The target is a bacterial DUF2849 domain-containing protein.

Target sequence: MTTEKGKALTANRLDDGLVVFLTRSGDWSPRIDDAAVAQEAEAASALEARGHAAEAGNLVTDAYLIDVERVDGRVRPSHIRERIRTLGPTVRTDLGKQAEGAGGGFQATAP

Starting minibinder sequence: SSFRNPVFIRDVKSNREYPVISEKDRKELRRLAIEVAKDRSKEAIRKLKNLGKKVVGEESDDASVKLNRRGDFAAILVPIGKSGKVLIFLNLQ

In silico complex, binder last:
Amino acid sequence: MTTEKGKALTANRLDDGLVVFLTRSGDWSPRIDDAAVAQEAEAASALEARGHAAEAGNLVTDAYLIDVERVDGRVRPSHIRERIRTLGPTVRTDLGKQAEGAGGGFQATAP
Amino acid sequence: SSFRNPVFIRDVKSNREYPVISEKDRKELRRLAIEVAKDRSKEAIRKLKNLGKKVVGEESDDASVKLNRRGDFAAILVPIGKSGKVLIFLNLQ
């Protein structure tokens, strides 16, 4: 497999604050492996427009494009700060995102 | 444990935790967010934005507030510096 480079559209979902990604089907997933990856500027602009529409509809907030790579079916951000964000905060009540136990997100003072 | 209304602070670009918010500020953030969810009071929105900026430690002026469709979750976005931002998420249930 070769590395595919492109852009994905990420945001925070307003219903739970999770980091989410716009998928090819137009829904939102907390799993970056489900992200639609745009390899050309026109496709990236389309993702951005759909993200802004979801933001206007109060489904998500702070929608923006990030650089990503796809390797062997796995997607990961190209920049370290976005990789850290993708792991996301979790408080033992996560919905399947990988928890970063040492400083991996937010101070949810939940036990 | 039964913590009911967590307040989350996050630097969106780095996903790092922000310093601990005092319990007084947490309670007031939640109270104001519930007030905003009930009636979109301009004064409550202004107060919520101002407290969000205070707890983030920013004096800039363009914080924003959004509610989810059900009105049971709120986000405060606080710009920091030239291009950074912090999101505060409030579960209002």

The structures and binding effects described here, however plausible, are predictions and have not been measured.

Should I expect F8I/R26N to boost binding? Neither binder residue, F8 in strand 1 or R26 in helix 1, has a steady target contact.

Result: No, expect a decline. The mutant cannot be placed reliably on the target, and the original contacts do not explain why.

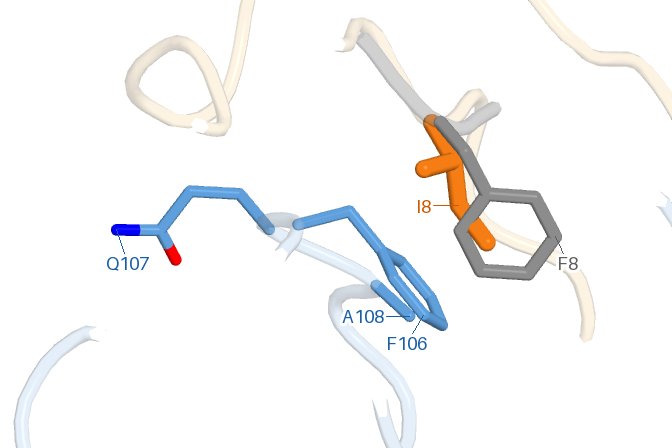
F8I with target F106, Q107 and A108, showing the old side chain in gray, the new one in orange and target residues in blue. In every panel, a dashed line is a polar contact in that particular model; the text follows the consensus of the predictions, so the two can differ.

Is binding lost with N15V/E17D? In a binder loop, N15 rests against target R85, while E17 makes no lasting contact.

Result: No, predicted binding is about the same, and the starting design stays. V15 gives up target R85, but binder K13 and N68 gain contacts that may compensate.

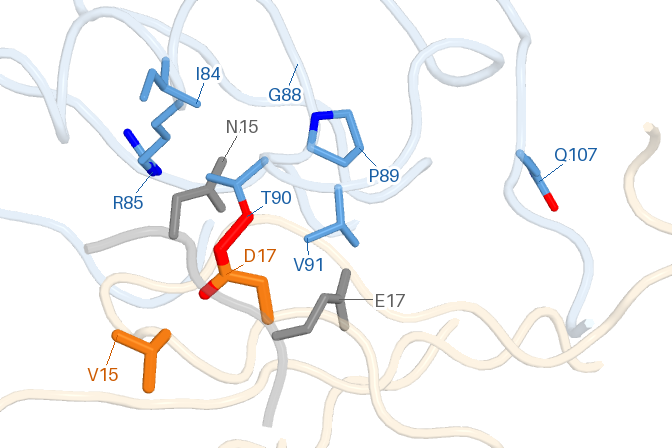
N15V/E17D with target R85, P89 and T90.

Does R10H/K66T gain affinity? Binder R10, in strand 1, hydrogen-bonds to the target G17 backbone and touches target P89. Binder K66, in strand 2, touches target L14 and hydrogen-bonds to the target's N58 and E55 backbone.

Result: No, predicted affinity falls sharply. No reliable pose emerges, perhaps because the shorter side chains cannot reach those partners.

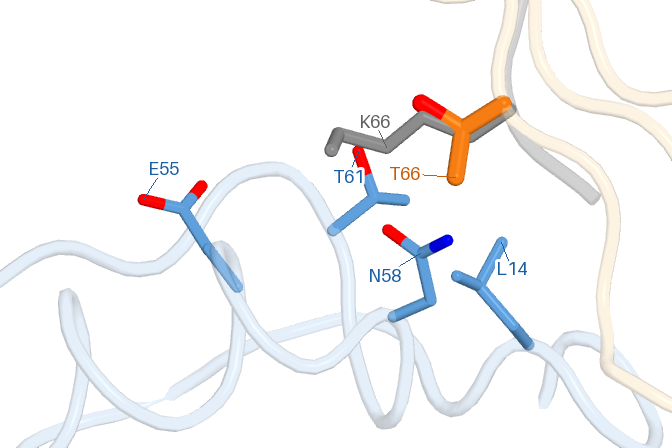
K66T with target L14, E55, N58 and T61.

Is binding impaired by K13L/R70I/F89I? Binder loop residues K13 and R70 only graze the target, while F89, in strand 4, lies against target N12, G17 and T61.

Result: Yes, severe impairment is predicted. The binder's placement becomes uncertain. Losing the aromatic face is a plausible cause, though three mutations arrive together.

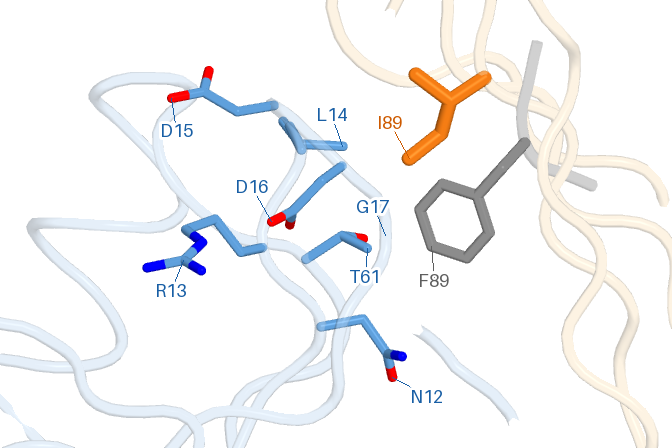
F89I with target N12, L14, G17 and T61.

Should I expect K66R/L87H to boost binding? Binder K66 engages target L14, E55 and N58, and L87, in strand 4, meets target N12 and T61.

Result: Yes, a boost is predicted, and both mutations carry forward. In a shifted pose, R66 leans on target T61, while H87 hydrogen-bonds to it and touches target D62. Histidine probably suits this polar patch better than leucine.

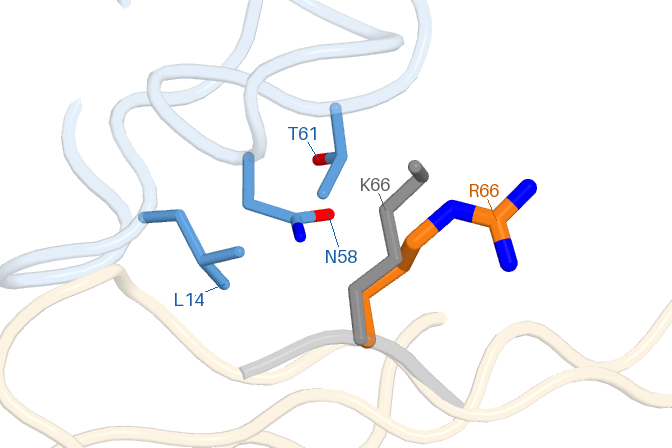
K66R with target L14, N58 and T61, the old binder overlaid on the new pose.

Is binding lost with E17D/A75L? In the best design so far, loop residue E17 brushes target T90 and R92, and A75, in strand 3, brushes target L14 and T61.

Result: Yes, predicted binding declines steeply, with no dependable pose. E17D appears in an earlier neutral mutant, so crowding by leucine is the likelier cause.

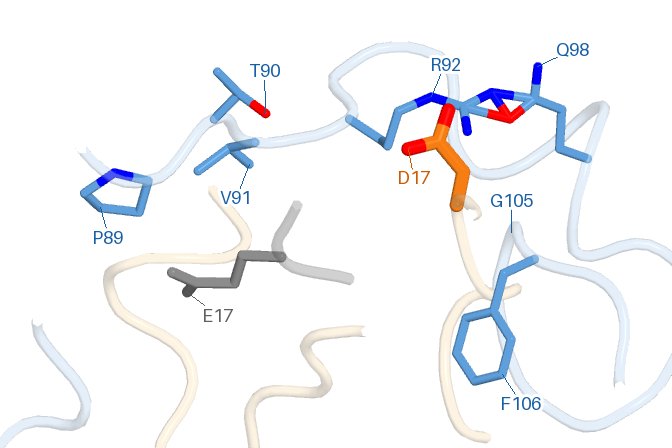
E17D, overlaid on the earlier pose, with target T90 and R92.

Does N15G/R16H/H87L gain affinity? Binder loop residues N15 and R16 lack steady contacts, while H87 hydrogen-bonds to target T61 and touches target D62.

Result: No, modelled affinity drops greatly. L87 meets target N12 instead, and binder R66 moves from target T61 to L14. The missing hydrogen bond probably contributes, though glycine may also loosen the loop.

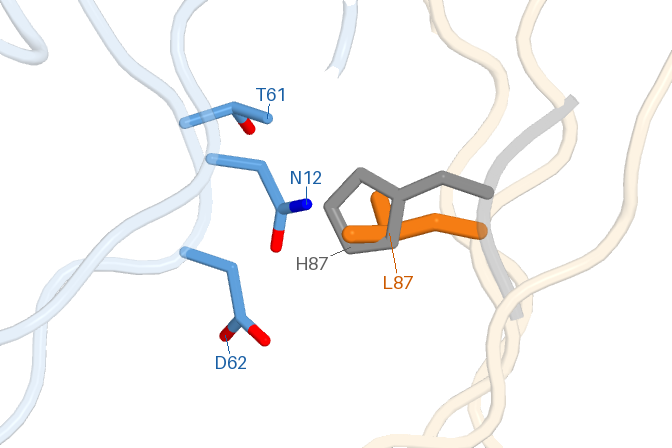
H87L with target N12, T61 and D62.

Is binding impaired by K13R/N15D? In the binder loop, K13 sits against the similarly charged target R81, and N15 has no steady partner.

Result: No, it is predicted to be preserved, and neither mutation is kept. R13 forms a salt bridge with target D62, touches target Y64 and makes a backbone hydrogen bond to target R81. These attractive contacts leave the lack of gain unexplained.

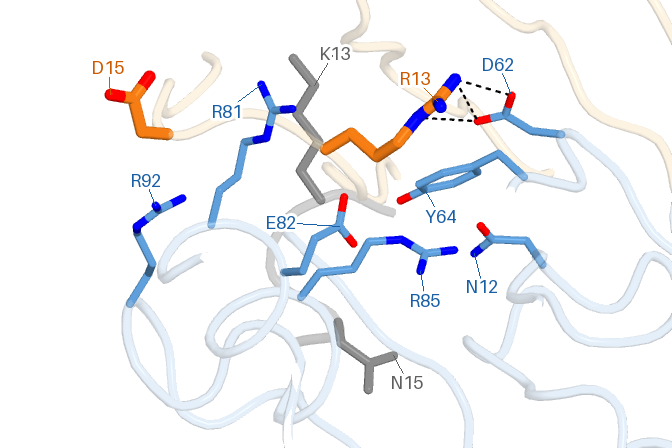
K13R/N15D with target D62, Y64, R81 and R92.

Should I expect D11L/R69P/F73M to boost binding? On the binder, D11 in strand 1 has no steady contact, loop residue R69 skims target G57 and N58, and F73 in strand 3 covers target L14, D15 and D16.

Result: Yes, expect a boost, and all three carry forward. P69 settles against target N58, M73 retains target L14 and D15, and L11 grazes target R85. Binder F8, R10 and V12 gain contacts with target G17, P89 and Y64, respectively, so better seating of strand 1 may explain the improvement.

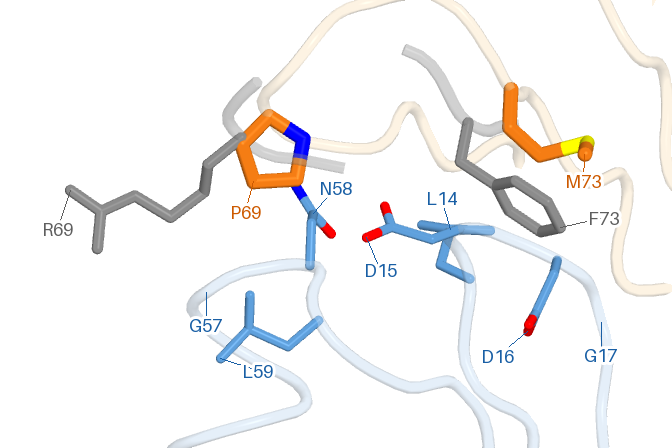
R69P/F73M with target L14, D15 and N58.

Is binding lost with L11M/F89I? Binder L11 grazes target R85, while F89 now rests on target N12, L14 and G17.

Result: Yes, computed binding declines sharply. I89 hardly reaches target L14 and G17, and binder F8, V12 and M73 also lose contacts. Isoleucine seems a poor substitute for the flat ring, although neither F89I mutant isolates it.

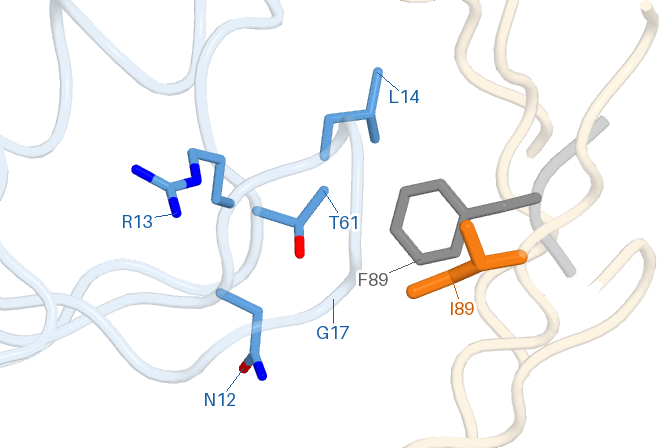
F89I with target N12, L14 and G17.

Does K13W/N15Y/Y18F gain affinity? Among these binder loop residues, K13 contacts target Y64, N15 skims target R81 and Y18 lies against target K97.

Result: No, a large reduction is predicted. The binder adopts a different pose, with W13 and F18 disengaged and Y15 just reaching target Y64. The loop may accommodate extra rings poorly.

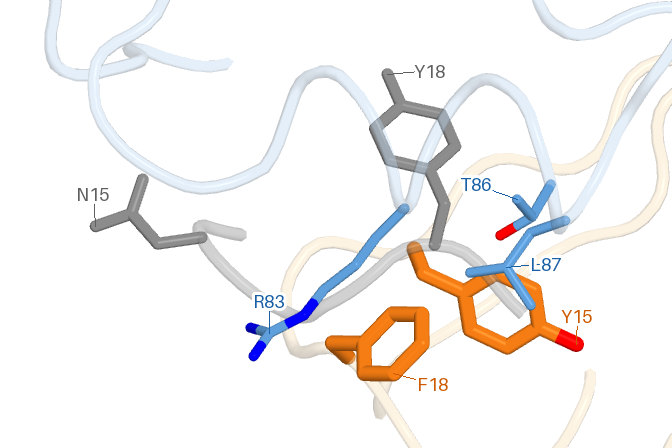
N15Y/Y18F with target R83, T86 and L87, the old binder overlaid on the new pose.

Is binding impaired by K13R/S14T? Binder K13 contacts target Y64, and its loop neighbor S14 lightly touches target R81.

Result: Not at all; predicted binding is enhanced, and both mutations are kept. R13 retains target Y64 and adds a salt bridge to target D62, while T14 stays peripheral. The bridge may help, but it also forms in the neutral K13R/N15D mutant, so context seems to matter.

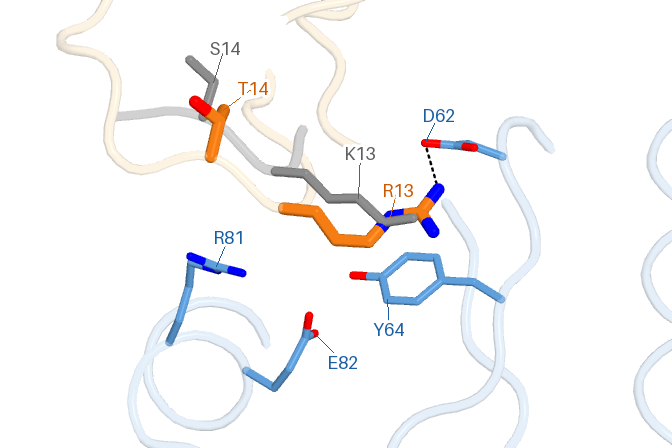
K13R/S14T with target D62, Y64 and R81.

Should I expect V12M/L67F to boost binding? Binder V12, in strand 1, touches target Y64, and L67, in strand 2, makes a backbone hydrogen bond to target N58.

Result: No, expect a decline. M12 spreads over target N12, D62, Y64 and R85, but F67 loses the hydrogen bond and binder K85 no longer presses against target D62. The added bulk may displace more useful contacts than it creates.

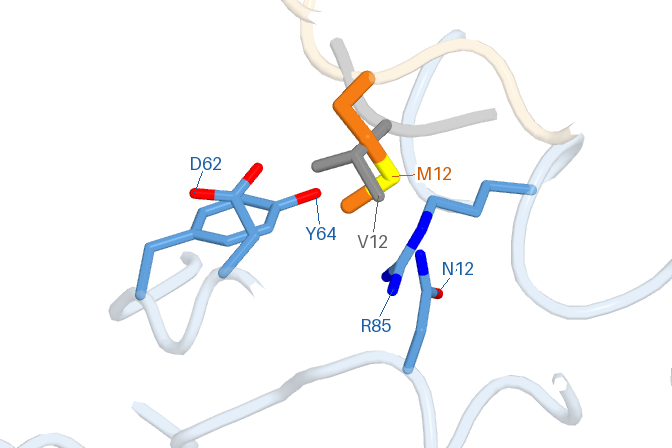
V12M with target N12, D62, Y64 and R85.

Is binding lost with R4Y/R10Y/H87E? Binder loop residue R4 grazes target E100, and R10 hydrogen-bonds to the target G17 backbone. Binder H87 touches target N12 and D62 and hydrogen-bonds to target T61.

Result: Yes, a large loss is predicted. Y10 keeps its hydrogen bond and gains packing, and E87 still bonds to target T61. However, E87 puts a negative charge beside target D62, and repulsion may outweigh the gains.

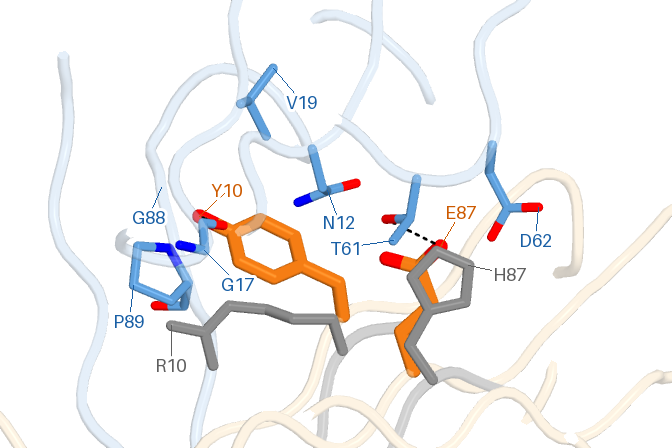
R10Y/H87E with target G17, T61, D62 and P89.

Does V12S/I34R gain affinity? Binder V12 rests on target Y64, while I34, in helix 1, has no steady target contact.

Result: Yes, predicted affinity improves, making this the best design so far. S12 keeps target Y64 and hydrogen-bonds to target D62, although binder R10 loses its bond to target G17. R34 stays unengaged, so serine is the likelier contributor, but it is not tested alone.

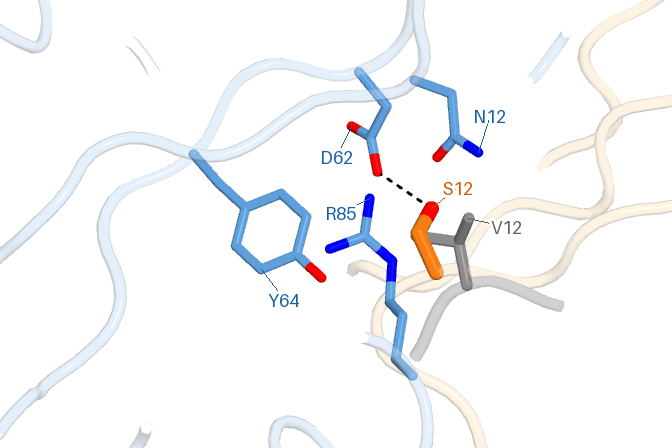
V12S with target D62 and Y64.

Is binding impaired by S12M/A74G/F89Y? Binder S12 engages target D62 and Y64, A74 in strand 3 skims target L14, and F89 covers target L14 and G17.

Result: Yes, modelled binding is badly impaired. M12 turns to target N12 and R85, and G74 loses contact. Y89 gains a hydrogen bond to target T61 while binder H87 loses its own. The bonds lost at binder positions 12 and 87 may matter more than those gained elsewhere.

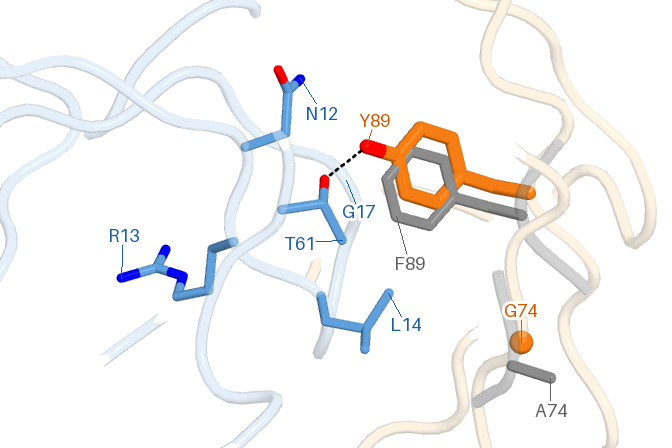
A74G/F89Y with target L14, G17 and T61.

Should I expect T14N/F89W to boost binding? Binder T14 brushes target R81, and F89 lies on target L14 and G17.

Result: No, expect a steep decline. W89 also reaches target N12, R13 and T61, but binder F8, S12 and L67 lose contacts with target G17, Y64 and N58, respectively. The larger ring may push the binder out of position.

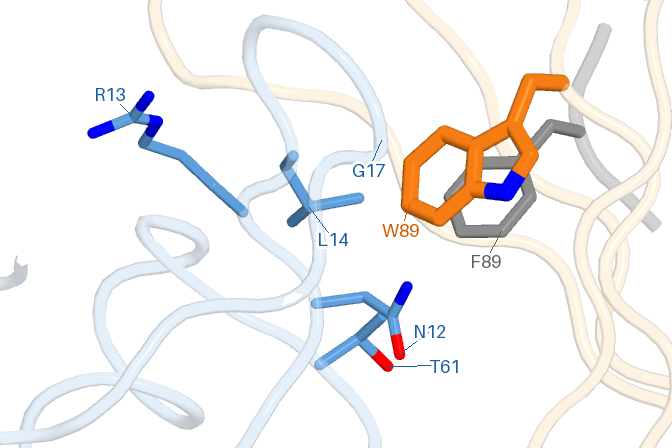
F89W with target N12, R13, L14, G17 and T61.

The best design overall carries D11L/V12S/K13R/S14T/I34R/K66R/R69P/F73M/L87H. It has a confidently modelled interface and is predicted to bind far better than the start.

Final sequence: SSFRNPVFIRLSRTNREYPVISEKDRKELRRLAREVAKDRSKEAIRKLKNLGKKVVGEESDDASVRLNPRGDMAAILVPIGKSGKVHIFLNLQ

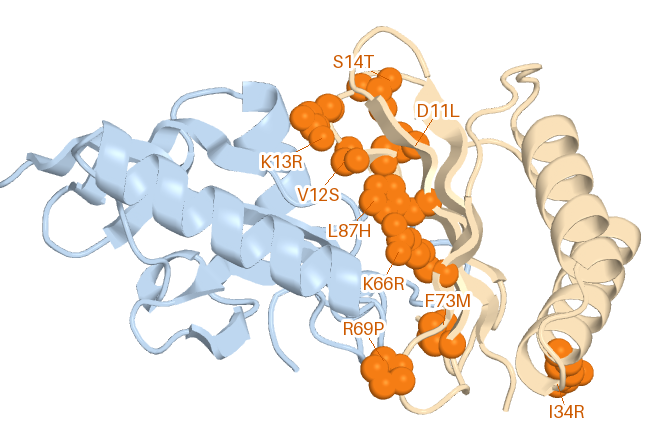
The final complex, with the target pale blue, the binder pale orange and side chains that differ from the start as orange spheres.

The predictions favor polar partners around target T61, D62 and Y64: a small hydrogen-bonding serine at binder position 12, positive charges at 13 and 85, and histidine at 87. Around target L14 and G17, they favor nonpolar packing from binder F8, M73 and F89. Binder N68 and R70 supply polar contacts to target D15, binder R66, L67 and P69 hold target N58, and binder R10 rests on target P89.

They disfavor mutants with glutamate or leucine at binder position 87, methionine at 12, leucine at 75, or isoleucine, tyrosine or tryptophan at 89. Each of these comes with other mutations, so the individual preferences remain inferences.